# Side-chain swaps in an antibody Fv against a FaeA/PapI family regulator

## The starting design

The starting design is an antibody Fv modelled against a FaeA/PapI family transcriptional regulator from *Zhenpiania hominis*, possibly a single domain of it.

Target sequence: MAIKNGDKKKVSKKTEQQLQQILEYMTPDQEYKTSELAEVIGIKASRARVLVNELVKSGKIRASGKNKGRRYKRI

Starting Fv: VH: EVQLVESGGGLVQPGGSLRLSCAASGFTSSFYAMHWVRQAPGKGLEWVAATDTLNDETTYADSVKGRFTISADTSKNTAYLQMNSLRAEDTAVYYCARSIFGIKVGLQYWGQGTLVTVSS VL: DIQMTQSPSSLSASVGDRVTITCRASQSIRFLLAWYQQKPGKAPKLLIYSYSRLQSGVPSRFSGSRSGTDFTLTISSLQPEDFATYYCQQFKGGSTFGQGTKVEIK

Predicted starting complex, target first:
Amino acid sequence: MAIKNGDKKKVSKKTEQQLQQILEYMTPDQEYKTSELAEVIGIKASRARVLVNELVKSGKIRASGKNKGRRYKRI
Amino acid sequence: EVQLVESGGGLVQPGGSLRLSCAASGFTSSFYAMHWVRQAPGKGLEWVAATDTLNDETTYADSVKGRFTISADTSKNTAYLQMNSLRAEDTAVYYCARSIFGIKVGLQYWGQGTLVTVSS
Amino acid sequence: DIQMTQSPSSLSASVGDRVTITCRASQSIRFLLAWYQQKPGKAPKLLIYSYSRLQSGVPSRFSGSRSGTDFTLTISSLQPEDFATYYCQQFKGGSTFGQGTKVEIK
Repeated sequence: MAIKNGDKKKVSKKTEQQLQQILEYMTPDQEYKTSELAEVIGIKASRARVLVNELVKSGKIRASGKNKGRRYKRI
Repeated sequence: EVQLVESGGGLVQPGGSLRLSCAASGFTSSFYAMHWVRQAPGKGLEWVAATDTLNDETTYADSVKGRFTISADTSKNTAYLQMNSLRAEDTAVYYCARSIFGIKVGLQYWGQGTLVTVSS
Repeated sequence: DIQMTQSPSSLSASVGDRVTITCRASQSIRFLLAWYQQKPGKAPKLLIYSYSRLQSGVPSRFSGSRSGTDFTLTISSLQPEDFATYYCQQFKGGSTFGQGTKVEIK
């Protein structure tokens, strides 16, 4: 996929590091809730949802379950 | 190989100052969740301070507030503990420790410790 | 400050014994607790984080659990290398260690 600076903003260094924090906390053999991820890296739940959705979209983690039962697992 | 190395310990008189350094190497992520933990000879662990420069959070134990300052230089992968107005009860081995996840998770990496002795 | 009251202060046990160590928090700390092992002259080693998650490389005989503000470290079958001092650490408000539990050979 080609990415142009004019059409798509670069992910900030802070965002890249927060995504990395989340991935490094996760292991492939465990499941995680968004609320746990938010607390351990020190961000708001709404921010954690954004970051987790980006990791799902990029194929780094996968989701299962719905609503309060929603869990994530590192690929 | 991931490594934390403390330095700067030594003998100092009460009321004196000392600056500890914690050099990190082998980490791929930026240096952002660092703690200082101390242990007086023959005693248990005592948390001193923590900083998370990524998420702008810094906290201190009540026993050191106003006297100690934790800081980090991410360009050098080094954390510091500036210790002022030192007291005899500050005598301890000082460990730096890191969690790569965030300030509120267990400390996965520890240095070897550096001894600070505060004695008249 | 949140106080962590760790018990017992020490215990004697034999290889193969089931060992339990307890930390009680003075107020709710939710899941924000870690367990460490420390041997003489060494830095502590992380065993358990987020009260029940096993750190990489730590044997499965170690486990953590929670009931309200009471947290328990269990060693299901004590091994010779497990004789050490154990600490809990809370991360809810600043951070605080328990006083430690020395596990000695009987």

All structures and binding changes here are computed by a model that assesses predicted interfaces, and none is measured. Antibody residues carry H: or L: for the heavy or light chain and are numbered sequentially along each. Target residues have no prefix.

The Fv sits across two helical stretches of the target. Heavy-chain CDR-H1 and CDR-H2 meet K14, Q17, Q18 and Q21, while CDR-H3 covers E24, Y25 and V40. The light chain also touches Y25 and V40. Salt bridges run from H:K104 and L:R30 to E39, and from L:R53 to E36.

Each candidate is built on, and compared with, the best design so far, called the parent.

## L:S50E

L:S50E, in CDR-L2, is predicted to be neutral. Glutamate keeps the serine's hydrogen bond to Y25 and also lies against that residue, while L:F31 loses touch with E39. A negative charge near the acidic E36 may offset the added contact. The parent stands.

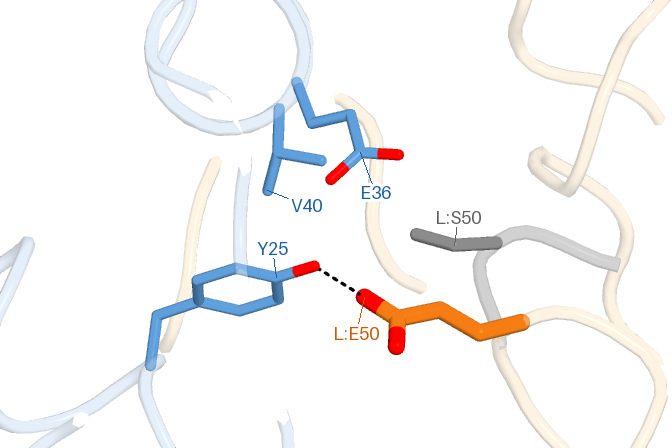
L:S50E with target Y25, E36 and V40, showing the old side chain in gray, the new one in orange and target residues in blue. Here and below, any dashes link polar atoms that lie close in one sampled model; some don't hold up in repeat predictions, and the text doesn't count them.

## H:S30Q + H:Y32G + H:I103L + L:R30K

Together, H:S30Q + H:Y32G + H:I103L + L:R30K are predicted to improve binding. In CDR-H1, H:30 loses its hydrogen bond to Q17, and H:G32 only grazes Q21, where the tyrosine used to rest. However, H:S29 now hydrogen-bonds to Q17, H:F31 leans on it, and the H:I100 backbone bonds to Q21. H:L103 makes no lasting contact, and L:K30 preserves the salt bridge to E39.

Removing the tyrosine may let the neighbouring loops settle against the helix, though no swap is isolated. This candidate becomes the parent.

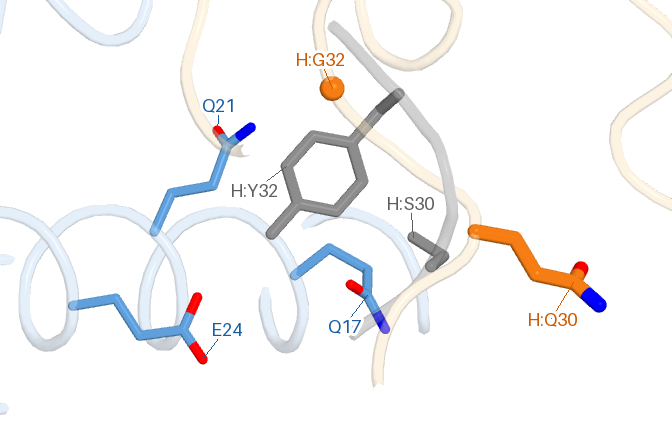
H:Y32G and H:S30Q beside target Q17, Q21 and E24.

## H:L107P

The model predicts that H:L107P is beneficial. Neither leucine nor proline at this CDR-H3 position holds a contact with the target, so the interface offers no explanation. Proline restricts the backbone and might steady the loop. The swap is carried forward.

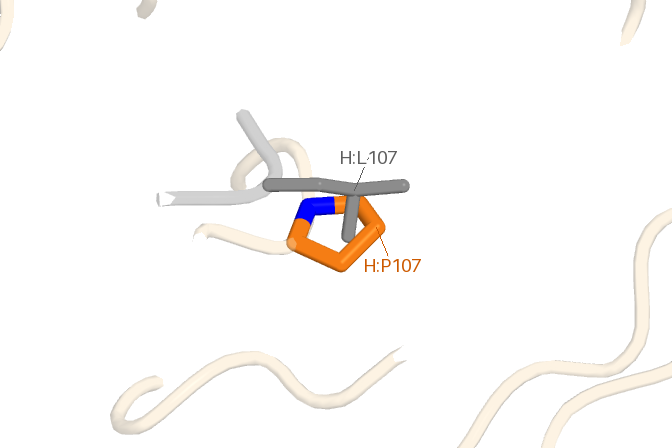
H:L107P, with no target residue near enough to draw.

## H:F31Y

H:F31Y leaves predicted binding about the same. Both rings lie against Q17 from CDR-H1, and the added hydroxyl finds no partner on the target. The parent keeps phenylalanine.

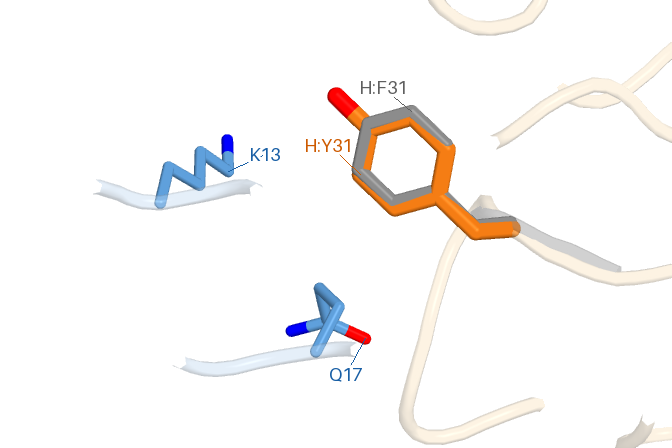
H:F31Y near target K13 and Q17.

## L:F31Y

In CDR-L1, L:F31Y is predicted to be neutral. Tyrosine retains the contacts with E36 and V40 and now hydrogen-bonds to E39, but H:K104 loses its salt bridge to that glutamate. One polar interaction seems to replace another, and the swap is not kept.

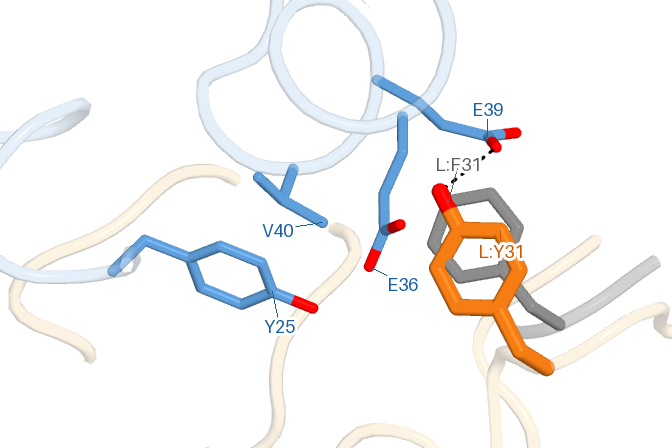
L:F31Y among target Y25, E36, E39 and V40.

## H:F101S

H:F101S is predicted to impair binding. In the parent, this CDR-H3 ring spans Q21, E24 and Y25. Serine still touches Y25 and makes hydrogen bonds with it and Q21, but no longer reaches E24. Backbone bonds from H:I100 to Q21 and H:G102 to V40 disappear, as does the H:N55 bond to I41.

The ring probably both covers the helix surface and seats the loop, which the new polar contacts do not make up for. Phenylalanine stays.

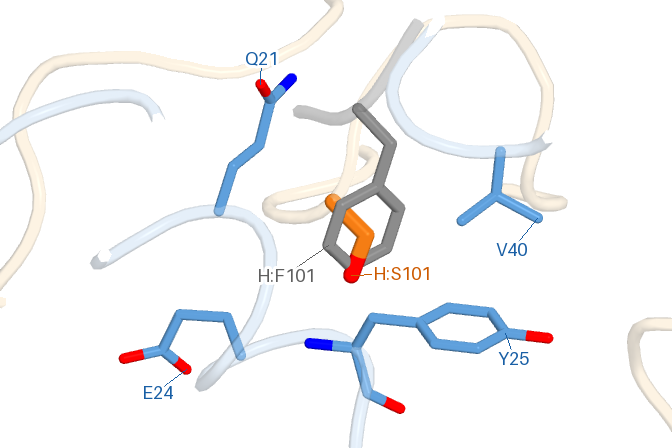
H:F101S with target Q21, E24, Y25 and V40.

## H:F31L + H:K104Y + L:F31K + L:R53T

The set H:F31L + H:K104Y + L:F31K + L:R53T is predicted to be deleterious. H:L31 lets go of Q17. H:Y104 rests on V40 and G42 but cannot pair with the charge on E39. L:K31 gains a salt bridge to E36 while giving up the ring's cover of E39 and V40. L:T53 only brushes Q30, where arginine engaged Y25, Q30, Y32 and E36.

With so much changing, no single swap can be blamed. The parent is retained.

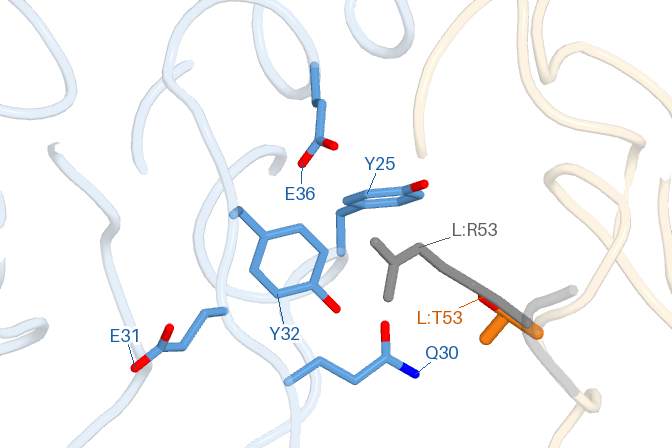
L:R53T with target Y25, Q30, E31, Y32 and E36.

## H:Q108F

No appreciable change in binding is predicted for H:Q108F. This CDR-H3 position has no stable target contact with either side chain. Elsewhere, H:F101 gains V40, and L:R53 trades Q30, Y32 and E36 for a bond to the Y25 backbone, which suggests that those arginine contacts are replaceable. The swap is dropped.

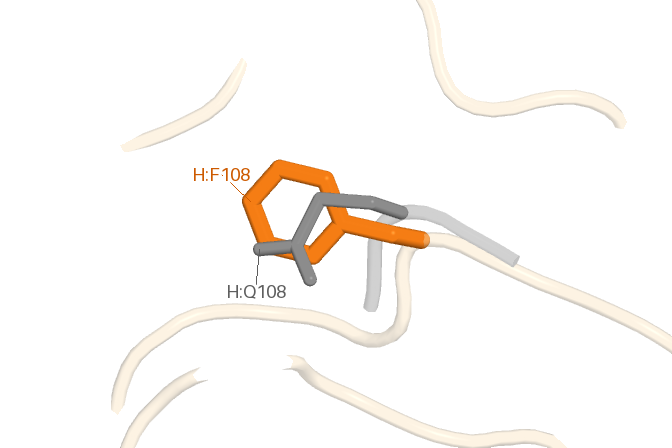
H:Q108F, too far from the target for any of its residues to appear.

## H:L54Q + H:I100H + H:V105R + L:S50T

Combining H:L54Q + H:I100H + H:V105R + L:S50T is predicted to impair binding severely. H:Q54 merely skims K14 and Q17, which leucine covered. H:H100 keeps the backbone bond to Q21 but loses E24, and L:T50 loses the hydrogen bond to Y25. H:R105 touches Y25 and V40, while L:F31 comes off V40.

Replacing three nonpolar side chains with polar ones, including a charge beside V40, plausibly spoils the fit, although their shares cannot be separated. None is kept.

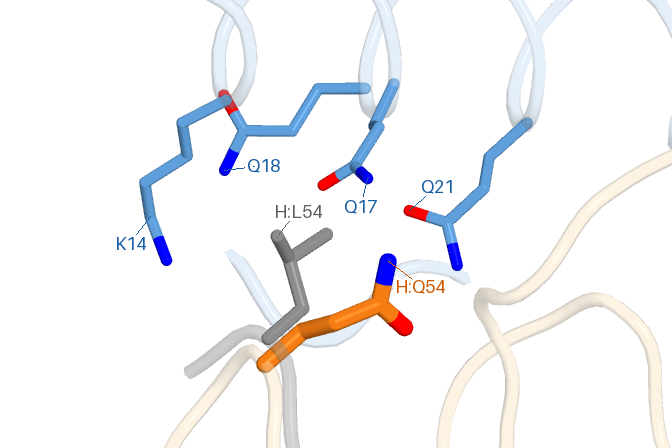
H:L54Q facing target K14, Q17, Q18 and Q21.

## H:G102N + H:V105P + L:F31M + L:R53I

H:G102N + H:V105P + L:F31M + L:R53I is predicted to be strongly deleterious. The model cannot place this Fv reliably, so there are no new contacts to interpret. In the parent, H:G102 bonds to V40 backbone to backbone, H:V105 and L:F31 flank V40, and L:R53 reaches Y25 and its surroundings. Altering three partners of V40 at once may disrupt the site. The parent remains.

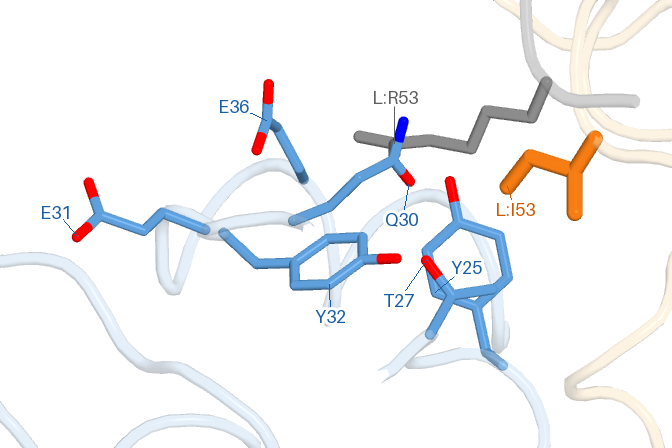
L:R53I with target Y25, T27, Q30, E31, Y32 and E36.

## H:L54F

H:L54F, in CDR-H2, is predicted to impair binding. Phenylalanine keeps the leucine's contacts with K14 and Q17 and adds Q18, so lost contacts do not explain the result. A rigid, larger ring may suit this polar helix face less well than leucine, which is retained.

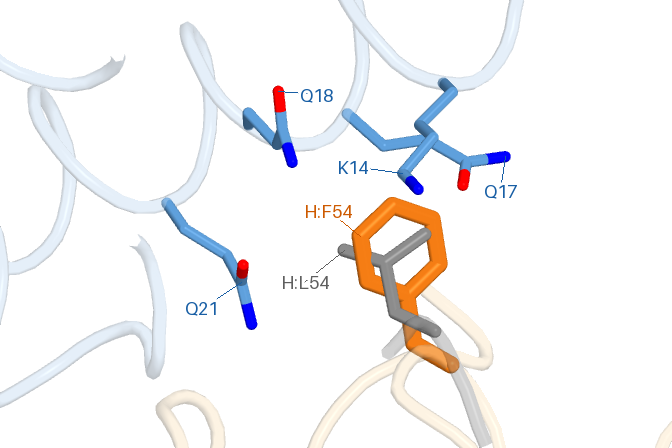
H:L54F against target K14, Q17, Q18 and Q21.

## H:F31L + L:K30G + L:L32A + L:S50D

Predicted binding falls sharply with H:F31L + L:K30G + L:L32A + L:S50D. L:G30 cannot form the salt bridge to E39, L:A32 no longer reaches that residue, and H:K104 disengages from it too. H:L31 only grazes Q17. L:D50 keeps the hydrogen bond to Y25 but brings a negative charge toward an acidic surface.

Stripping E39 of its partners is a likely cause, though it is not tested alone. The candidate is set aside.

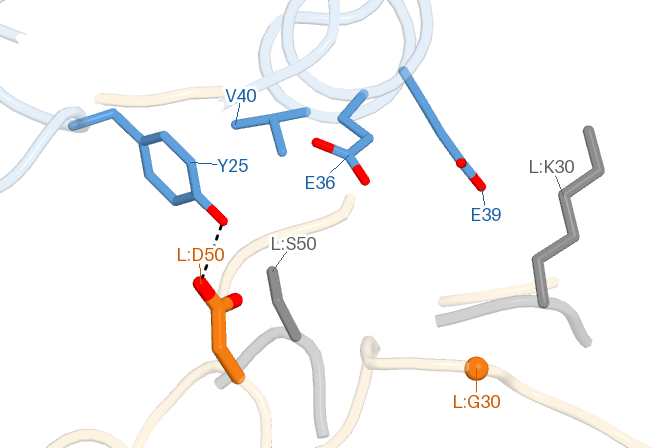
L:S50D and L:K30G with target Y25, E36, E39 and V40.

## H:G102A

H:G102A is predicted to be neutral. The backbone hydrogen bond with V40 survives, and the new methyl group touches I41. This CDR-H3 position apparently has room for a small side chain but gains little from it. Glycine stays.

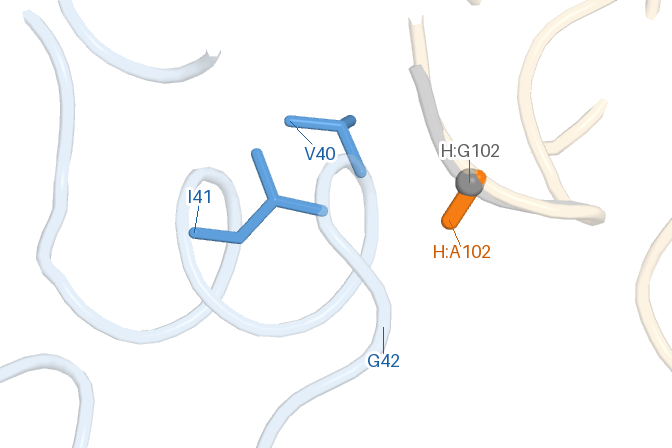
H:G102A next to target V40, I41 and G42.

## H:F31Y + H:I100R + L:Y49I + L:R53K

The swaps H:F31Y + H:I100R + L:Y49I + L:R53K are predicted to improve binding. H:R100 keeps the backbone bond to Q21 and turns a nonpolar contact with E24 into a salt bridge. L:I49, in the framework, still rests against Y25. L:K53 gives up Q30 and E36, but lies along Y25 and hydrogen-bonds to its backbone and to Y32. H:Y31 leaves Q17 and just brushes K13, while H:F101 extends to V40.

H:F31Y alone is predicted to be neutral, which points toward the other swaps. Charge pairing with E24 is a plausible contributor, but it is not isolated. This candidate becomes the parent.

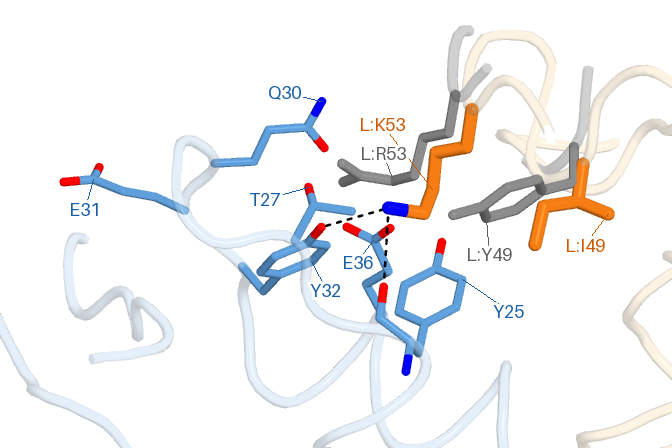
L:R53K and L:Y49I with target Y25, T27, Q30, E31, Y32 and E36.

## H:Y31P

H:Y31P makes little difference to predicted binding. The faint contact with K13 goes, as does the neighbouring H:S29 hydrogen bond to Q17. This edge of CDR-H1 seems to contribute little in the current parent, which keeps tyrosine.

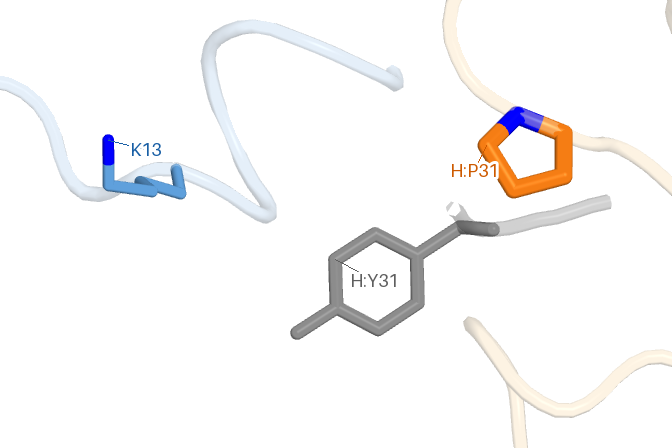
H:Y31P near target K13.

## The resulting design

The best design carries H:S30Q + H:F31Y + H:Y32G + H:I100R + H:I103L + H:L107P + L:R30K + L:Y49I + L:R53K. It is predicted to bind far better than the start, and its interface is modelled with confidence.

Final Fv: VH: EVQLVESGGGLVQPGGSLRLSCAASGFTSQYGAMHWVRQAPGKGLEWVAATDTLNDETTYADSVKGRFTISADTSKNTAYLQMNSLRAEDTAVYYCARSRFGLKVGPQYWGQGTLVTVSS VL: DIQMTQSPSSLSASVGDRVTITCRASQSIKFLLAWYQQKPGKAPKLLIISYSKLQSGVPSRFSGSRSGTDFTLTISSLQPEDFATYYCQQFKGGSTFGQGTKVEIK

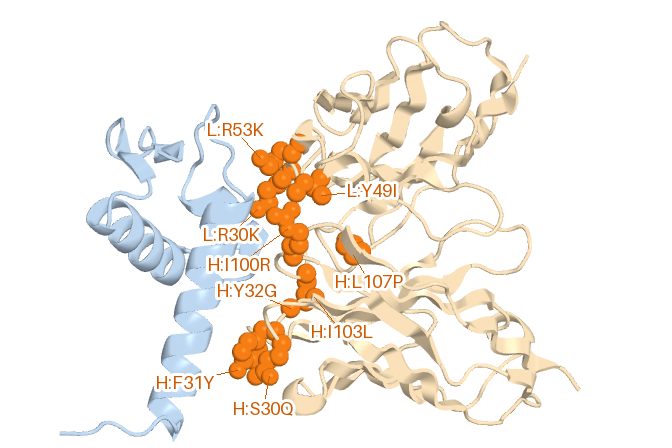
The final complex, with the target in pale blue, the Fv in pale orange and side chains that differ from the start as orange spheres.

## What this target wants

The predictions favor nonpolar cover over Y25 and V40. An aromatic ring at H:101 spans both, supported by H:V105, L:I49 and a ring at L:31. A small residue at H:102, glycine or alanine, keeps the backbone bond to V40. Against K14, Q17 and Q18, leucine is the preferred residue among those tried at H:54.

Around this core, the favored design meets acidic residues with positive ones: H:R100 at E24, and L:K30 and H:K104 at E39. L:S50 and L:K53 supply hydrogen bonds around Y25. These preferences rest largely on grouped swaps. Proline at H:107 is predicted to help without touching the target, while H:31 and H:108 appear tolerant.

The predictions argue against shrinking H:101 to serine, enlarging H:54 to phenylalanine, removing the partners of E39 together, or changing several neighbours of V40 at once. An added contact alone is no assurance of better predicted binding.